The binder covered a mixed surface on FliW, a bacterial flagellar assembly factor. Helices and strands there presented aromatic and aliphatic side chains, while the neighbouring loops added further nonpolar groups among glutamines and charged residues.

Target sequence: MKIVSKAYGEIEVDERQCIAFPNGLPGFERLNEFVLMDAHQQPFYWLQSTELVEVAFVMIDPHIFRPDYAVDPAPEDLEDLGFQDGDELLVFAILTIPEEQRRMTANLQGPILINKRNRVAKQIIHTDQRWQVRHNIFEELARTRAC

Starting minibinder, 71 residues: LKKLIKIFVDFFRISPKDFEEFMRKYGGEPDIDKLIRRFARKFGLNLRLSKIVVNILFFLYENSEVLKNQN

Predicted complex (target, then binder):
Amino acid sequence: MKIVSKAYGEIEVDERQCIAFPNGLPGFERLNEFVLMDAHQQPFYWLQSTELVEVAFVMIDPHIFRPDYAVDPAPEDLEDLGFQDGDELLVFAILTIPEEQRRMTANLQGPILINKRNRVAKQIIHTDQRWQVRHNIFEELARTRAC
Amino acid sequence: LKKLIKIFVDFFRISPKDFEEFMRKYGGEPDIDKLIRRFARKFGLNLRLSKIVVNILFFLYENSEVLKNQN
């Protein structure tokens, strides 16, 4: 199928890349249809709205810079995702460059979960204080150099 | 964008001068795996970290305008 992406213009994607957000995202509750696609640069992904081209999020697997990252979805979150025993959840953190343009941050407090089986997704909110909204991924990556 | 890239490489203790020279000499390399191996050797980073760093740099270069308009 063909979609228009913010990053790459018109592209062809597989129907299996279509991701449903039944409740949208915070601030974008009316947008329910997205496409998950690989960015041109690994390890990045784009979550592109098919309903509003200017709405797209760049994401990363948080385990790349925080191997100890873990999600603990509430029962309500699992229900919203249609989760069944044996299902695999994909985990992504949204990346942002704040207005000062001096860092790239990952939202580890509010990861995107995607149920791989049914392609239903939700942004959840952690209560674990280790996970913040604006983790500086430059700092996180640099710490692994010293090891 | 250029400032952000300089801040990024500084976290890995890579001098901006050495990085700029590296990019001038090798930045046009179409084979990213070859570029990553050269980066790792030049700056003493392991291959895994070098892959991530190089991909972040290219992501920033390619998507500077898109990122400015991020929601």
């Amino acid at each position: 199928m063909k979609i228009v992406s913010k990053a790459y213009g018109e592209i062809e994607v597989d129907e299996r890349q279509c991701i449903a957000f039944p409740n949208g995202l915070p601030g974008f509750e009316r947008l329910n249809e997205f496409v998950l696609m690989d960015a041109h640069q690994q390890p990045f992904y784009w979550l592109q709205s098919t309903e509003l081209v200017e709405v797209a999020f760049v994401m990363i697997d948080p385990h790349i810079f925080r191997p100890d990252y873990a999600v603990d979805p509430a029962p309500e979150d699992l229900e919203d995702l249609g989760f069944q025993d044996g299902d695999e959840l994909l985990v992504f953190a949204i990346l942002t460059i704040p207005e000062e343009q001096r860092r790239m941050t990952a939202n580890l407090q509010g990861p995107i979960l995607i149920n791989k089986r049914n392609r239903v997704a939700k942004q959840i909110i952690h209560t674990d204080q280790r996970w913040q909204v604006r983790h500086n991924i430059f700092e996180e990556l640099a710490r692994t150099r010293a090891c | 964008l250029k400032k952000l890239i300089k801040i990024f490489v500084d976290f890995f203790r890579i001098s901006p001068k050495d990085f700029e020279e590296f990019m001038r000499k090798y930045g046009g390399e179409p084979d990213i795996d070859k570029l990553i191996r050269r980066f790792a050797r030049k700056f003493g980073l392991n291959l895994r970290l070098s892959k991530i760093v190089v991909n972040i740099l290219f992501f920033l270069y390619e998507n500077s305008e898109v990122l400015k308009n991020q929601n």

All structures and binding effects described here came from computation, not from measurement. Each variant was made from the current lead, the best design so far, and compared with it.

The first variant changed isoleucine 7 to tryptophan, arginine 48 to tyrosine and phenylalanine 59 to isoleucine. In binder helix 1, Ile7 had rested against the target's Arg102. In helix 4, Arg48 had hydrogen-bonded to the backbone of FliW's Ile64, and Phe59 had nestled among its Gln41, Phe44, Trp46, Val58 and Met104. This was expected to be a much weaker binder and was dropped. It could not be placed reliably on the target. Losing a well-surrounded aromatic ring was a plausible cause, though the swaps were not tested separately.

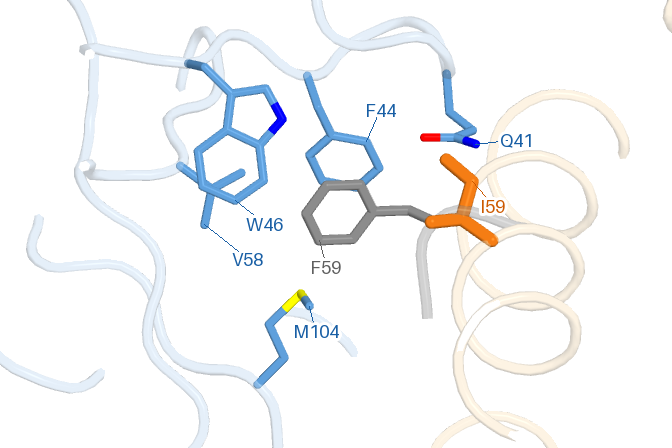
Phenylalanine 59 to isoleucine, overlaid on the earlier pose, with the old side chain gray, the new one orange, and target residues Gln41, Phe44, Trp46, Val58 and Met104 blue. These views use one predicted model apiece and draw its polar contacts as dashes; the description keeps to bonds found in a majority of the models.

Next came phenylalanine 58 to methionine, in helix 4, where the ring had leaned on the target's Gln41. Predicted binding was about the same, and the starting design stayed. Methionine only grazed Gln41, suggesting that this contact mattered little in this setting.

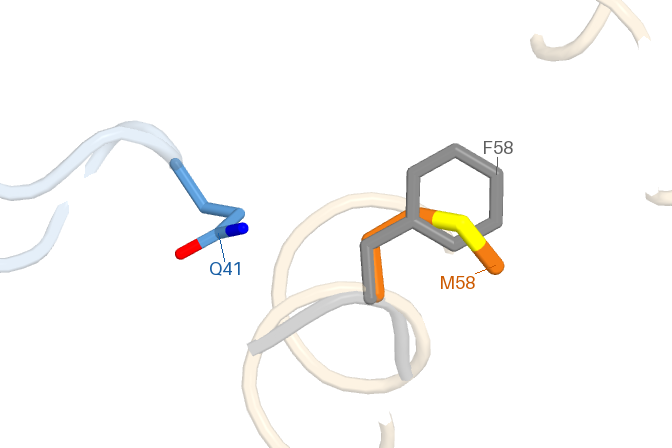
Phenylalanine 58 to methionine, beside target Gln41.

Another variant paired arginine 13 to lysine with arginine 48 to asparagine. The binder's loop residue Arg13 had sat near the like-charged target Arg145, while its Arg48 bonded to FliW's Ile64 backbone. The result was expected to bind about equally well and was not kept. Lysine scarcely reached Arg145 and asparagine found no lasting partner, so either the hydrogen bond was dispensable or reduced repulsion offset its loss.

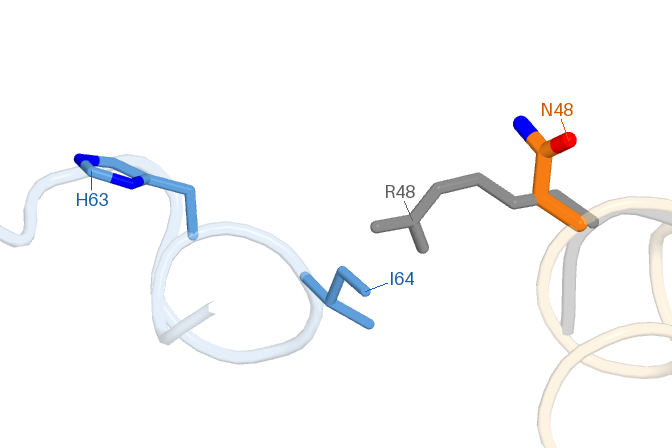
Arginine 48 to asparagine, near target His63 and Ile64.

Glutamine 70 to leucine altered the binder's tail loop, where glutamine had only brushed the target's Lys6, Leu95, Thr96 and Ile97. Expected to be a stronger binder, this variant became the current lead. Leucine settled against FliW's Trp46 and Ala56, probably covering nonpolar strand surface that suited a polar amide poorly.

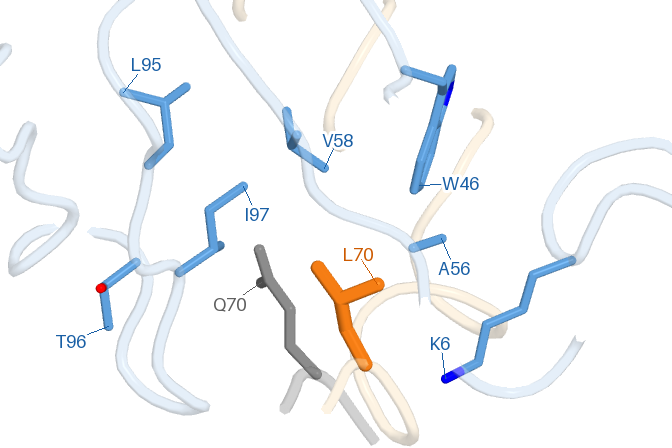
Glutamine 70 to leucine, among target residues including Lys6, Trp46, Ala56 and Ile97.

Leucine 4 to phenylalanine, phenylalanine 11 to valine and glutamate 62 to alanine followed together. In helix 1, Leu4 had skimmed target Gln101, and Phe11 had lain against target Phe138 and Glu139. In helix 4, Glu62 had hydrogen-bonded to FliW's His40 and Gln41. A weaker binder was expected, so the lead held. The new ring still only skimmed Gln101, valine retained just Phe138, and alanine lost the hydrogen bonds. Either of the shortened side chains could have been responsible.

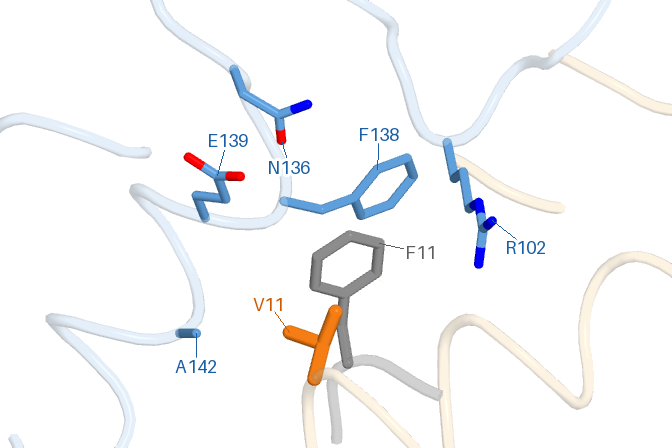
Phenylalanine 11 to valine, with target residues including Phe138, Glu139 and Ala142.

The next variant combined valine 9 to asparagine, asparagine 55 to glycine and leucine 60 to phenylalanine. Val9, in binder helix 1, had made no consistent contact. In helix 4, Asn55 had met target Gln41 and Gln42, and Leu60 had met target Gln101 and Met104. This was expected to be a much stronger binder, and all three swaps were carried forward. Phenylalanine kept leucine's partners and added FliW's Ile97, glycine lay lightly beside the target's glutamine loop, and the new asparagine stayed out of contact. The larger ring may have filled a nonpolar space while glycine eased crowding, but no swap could be credited alone.

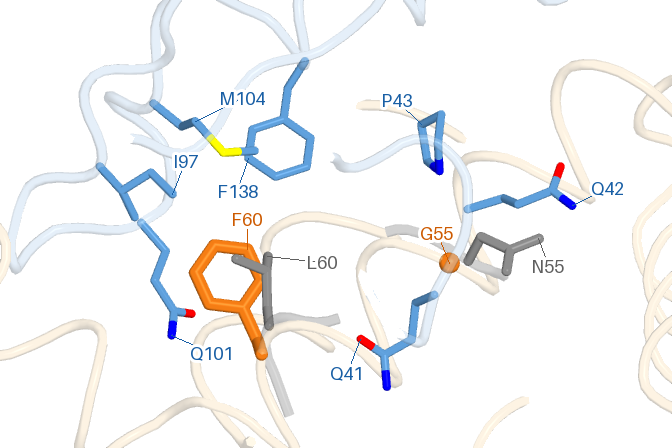
Leucine 60 to phenylalanine and asparagine 55 to glycine, with target residues including Gln41, Gln42, Ile97 and Met104.

Aspartate 33 to glutamate was then tried with phenylalanine 58 to methionine. Asp33, in binder helix 3, had no regular target partner, and the phenylalanine had rested on FliW's Gln41. The pair was expected to give a much weaker binder and was discarded. Glutamate remained off the interface and methionine still met Gln41. The binder's Ile52 lost contact with target Pro43, which hardly explained so large a drop.

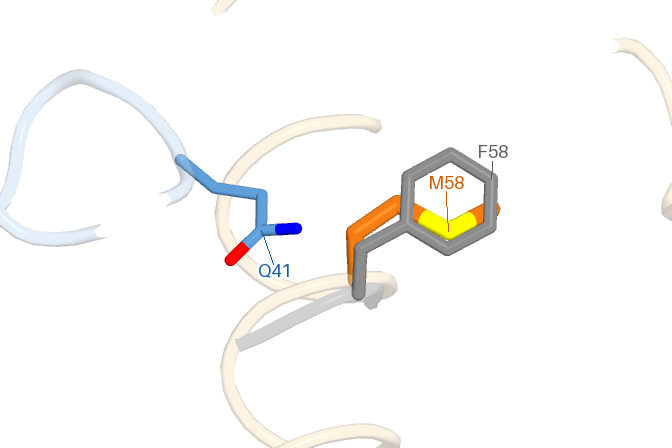
Phenylalanine 58 to methionine, next to target Gln41.

Leucine 67 to tyrosine and leucine 70 to tyrosine changed the end of helix 4 and the tail. The first leucine had touched target Ile97, the second target Trp46 and Val58. The prediction was for a much weaker binder, and both leucines stayed. Neither tyrosine held a contact with FliW, perhaps because the bulkier, hydroxyl-tipped rings could not fit where the leucines had.

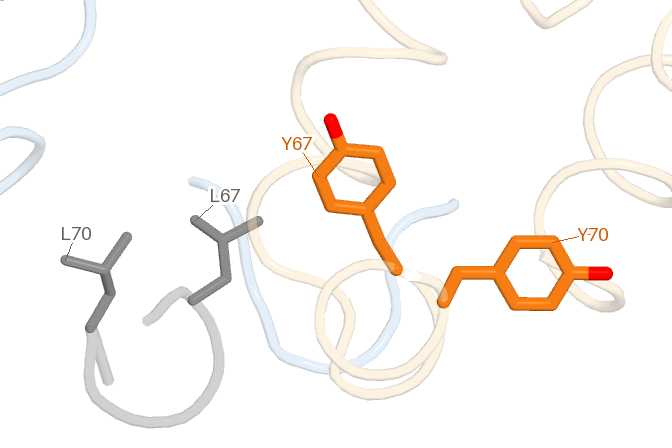
Leucine 67 to tyrosine and leucine 70 to tyrosine, with the old binder overlaid on the new pose and no target residue near enough to draw.

Leucine 49 to tryptophan came with asparagine 71 to serine. The leucine, in helix 4, had sat against FliW's Leu141 and Arg145, whereas the terminal asparagine had no stable contact. This variant was expected to be a far weaker binder and was set aside. Tryptophan kept both partners and even hydrogen-bonded to the Leu141 backbone, while serine remained free. However, binder Phe11 lost target Ala142 and binder Ile52 lost target Pro43, so the large indole may have displaced its neighbours.

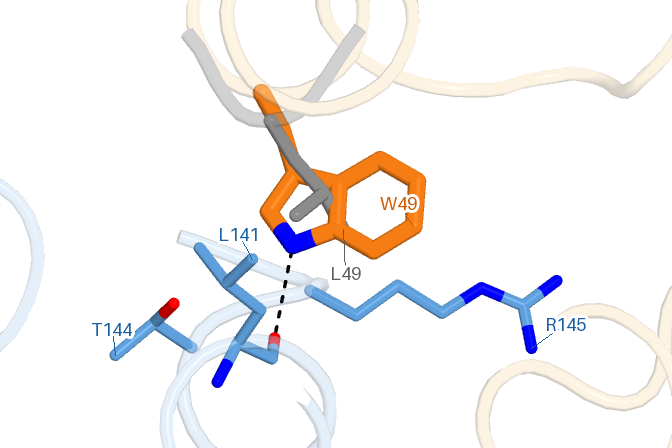
Leucine 49 to tryptophan, beside target Leu141, Thr144 and Arg145.

Phenylalanine 58 to methionine was then made alone in the current lead, again replacing the ring on target Gln41. A much weaker binder was expected, and the lead was unchanged. Methionine maintained that contact, but binder Ile52 again parted from target Pro43. This swap was thus enough for a large loss without any change at binder position 33. Since it had been neutral in the starting design, its effect apparently depended on the surrounding sequence.

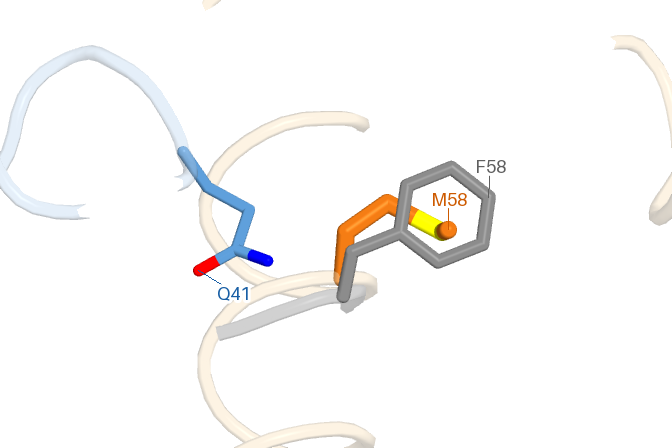
Phenylalanine 58 to methionine, with target Gln41.

Serine 50 to leucine was next combined with phenylalanine 58 to methionine. Both lay in helix 4, the serine without a steady target partner and the ring against FliW's Gln41. This variant was expected to be a stronger binder and became the current lead, with both swaps. Leucine did not engage the target, and methionine stayed on Gln41. Elsewhere, the binder's Phe11, Ile56 and Phe60 gained target Leu141, Met104 and Phe138 respectively, although helix 1 gave up some other contacts. Comparison with the preceding variant pointed to the leucine as the source of the gain, possibly through stabilising the helix or adjusting the binder's internal packing.

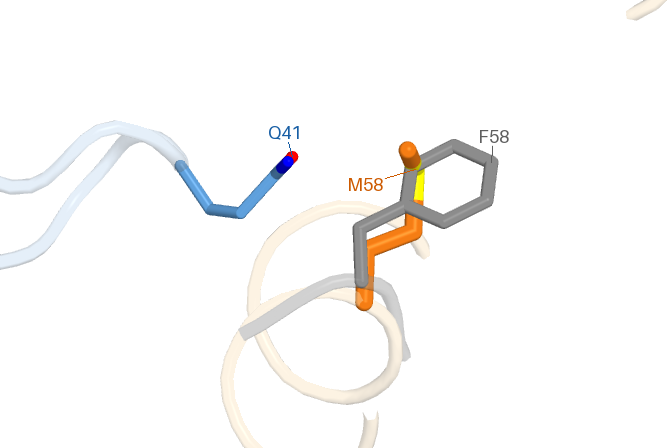
Phenylalanine 58 to methionine, alongside target Gln41.

A further variant changed phenylalanine 11 to methionine, phenylalanine 60 to valine and leucine 67 to valine. The first ring had contacted FliW's Phe138, Leu141, Ala142 and Arg145, and the second its Ile97, Gln101, Met104 and Phe138. The leucine had also touched Ile97. Expected to be a much weaker binder, the variant was rejected. Methionine lost Phe138, and the binder's Val60 reached only Gln101, while its Val67 preserved the Ile97 contact. Stripping both rings away from target Phe138 was the likeliest cost.

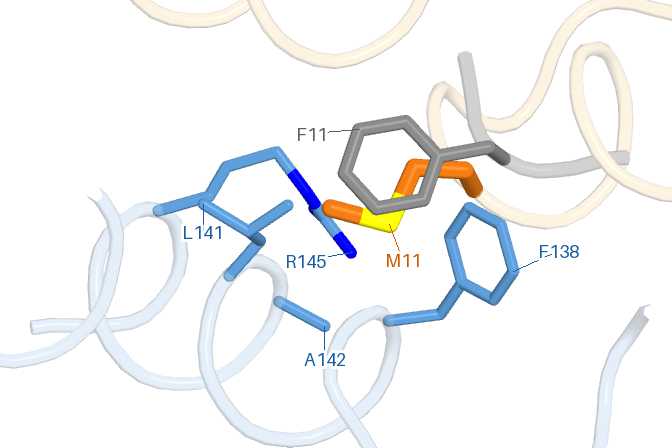
Phenylalanine 11 to methionine, facing target Phe138, Leu141, Ala142 and Arg145.

Methionine 58 to glutamine replaced the side chain lying on target Gln41. Neither a stronger nor a weaker binder was expected, so methionine remained. Glutamine made only glancing contact, while the binder's Asn63 picked up a hydrogen bond to Gln41 that may have compensated.

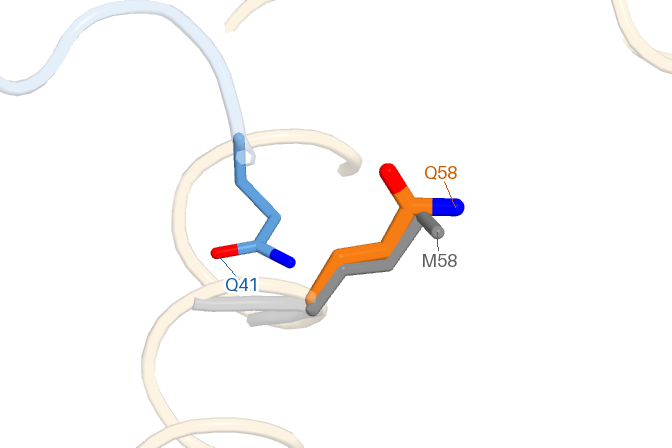
Methionine 58 to glutamine, near target Gln41.

Leucine 70 to valine shortened the tail residue that lay on target Trp46. This was expected to be a weaker binder, and leucine was retained. Valine still reached Trp46, but the binder's Arg48 and Asn71 lost hydrogen bonds to the target backbone at Ile64 and Ala56. The shorter, beta-branched side chain may have shifted how the binder sat.

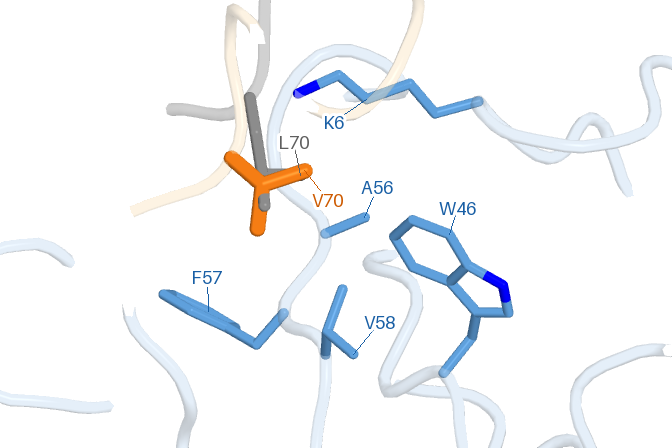
Leucine 70 to valine, with target residues including Trp46, Ala56 and Val58.

Isoleucine 52 to tyrosine, leucine 67 to aspartate and asparagine 69 to aspartate all fell in helix 4. The isoleucine had contacted FliW's Ile64 and Leu141, the leucine its Ile97, and the asparagine's backbone had hydrogen-bonded to its Lys6. Together they were expected to make a much weaker binder, and none was kept. Tyrosine lost Leu141, the binder's Asp67 left the target, and its Asp69 barely reached Lys6. Placing a charge against nonpolar Ile97 was probably costly, though the other swaps may have contributed.

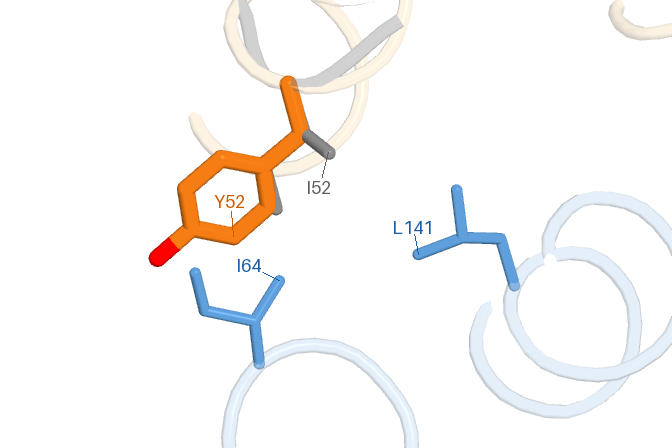
Isoleucine 52 to tyrosine, beside target Ile64 and Leu141.

Phenylalanine 59 to tyrosine was tried with valine 66 to alanine and leucine 70 to arginine. The ring had been surrounded by FliW's Ala39, Gln41, Phe44, Trp46 and Val58. The valine, in helix 4, had met target Lys6 and Ala7, and the leucine target Trp46. A much weaker binder was expected, leaving the lead in place. No dependable bound arrangement emerged, so the new contacts were unknown. A buried hydroxyl, a smaller side chain or a charge beside Trp46 could each have disrupted nonpolar packing.

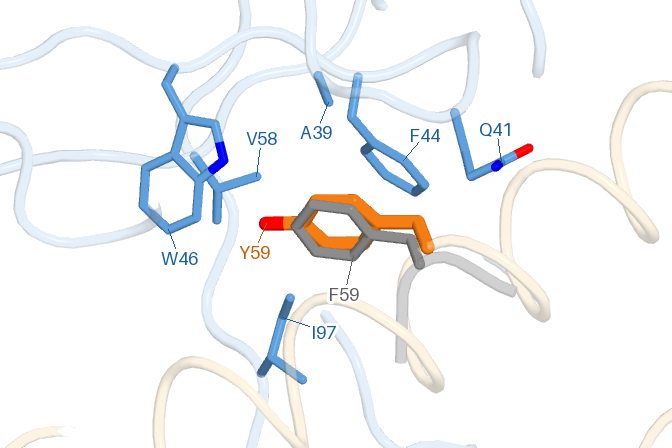
Phenylalanine 59 to tyrosine, with target residues including Gln41, Phe44, Trp46 and Val58.

The best design overall therefore carried valine 9 to asparagine, serine 50 to leucine, asparagine 55 to glycine, phenylalanine 58 to methionine, leucine 60 to phenylalanine and glutamine 70 to leucine. It was expected to be a much stronger binder than the start, and its interface was modelled with confidence.

Final sequence: LKKLIKIFNDFFRISPKDFEEFMRKYGGEPDIDKLIRRFARKFGLNLRLLKIVVGILMFFYENSEVLKNLN

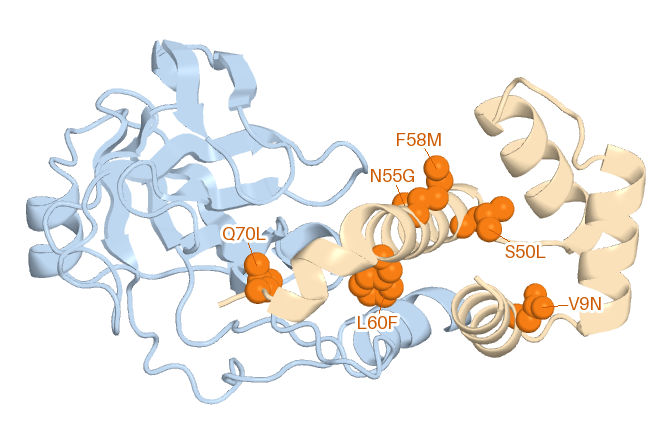
The whole final complex, with the target pale blue, the binder pale orange, and side chains that differ from the start as orange spheres.

Against FliW, the predictions favored a largely nonpolar face on binder helix 4, supported by helix 1 and the tail. Phenylalanines formed its centre: binder position 59 against target Phe44, Trp46 and Val58, position 60 against target Ile97, Met104 and Phe138, and position 11 along the target helix bearing Phe138 and Leu141. Around them, medium-sized aliphatic side chains were preferred, with binder Leu49 and Ile52 on target Leu141, Leu67 on target Ile97, and Leu70 on target Trp46. Of these positions, only 70 was tested alone, and there leucine outperformed both glutamine and valine.

Beside the target's Gln41 loop, the favored design had glycine at binder position 55 and a hydrogen-bonding glutamate at 62. Position 58 depended on context, and methionine there fared much better with leucine at 50, which itself lay off the interface. The predictions argued against variants that shrank the central rings, put bulky aromatics into the aliphatic positions, or brought charges against FliW's Ile97 and Trp46.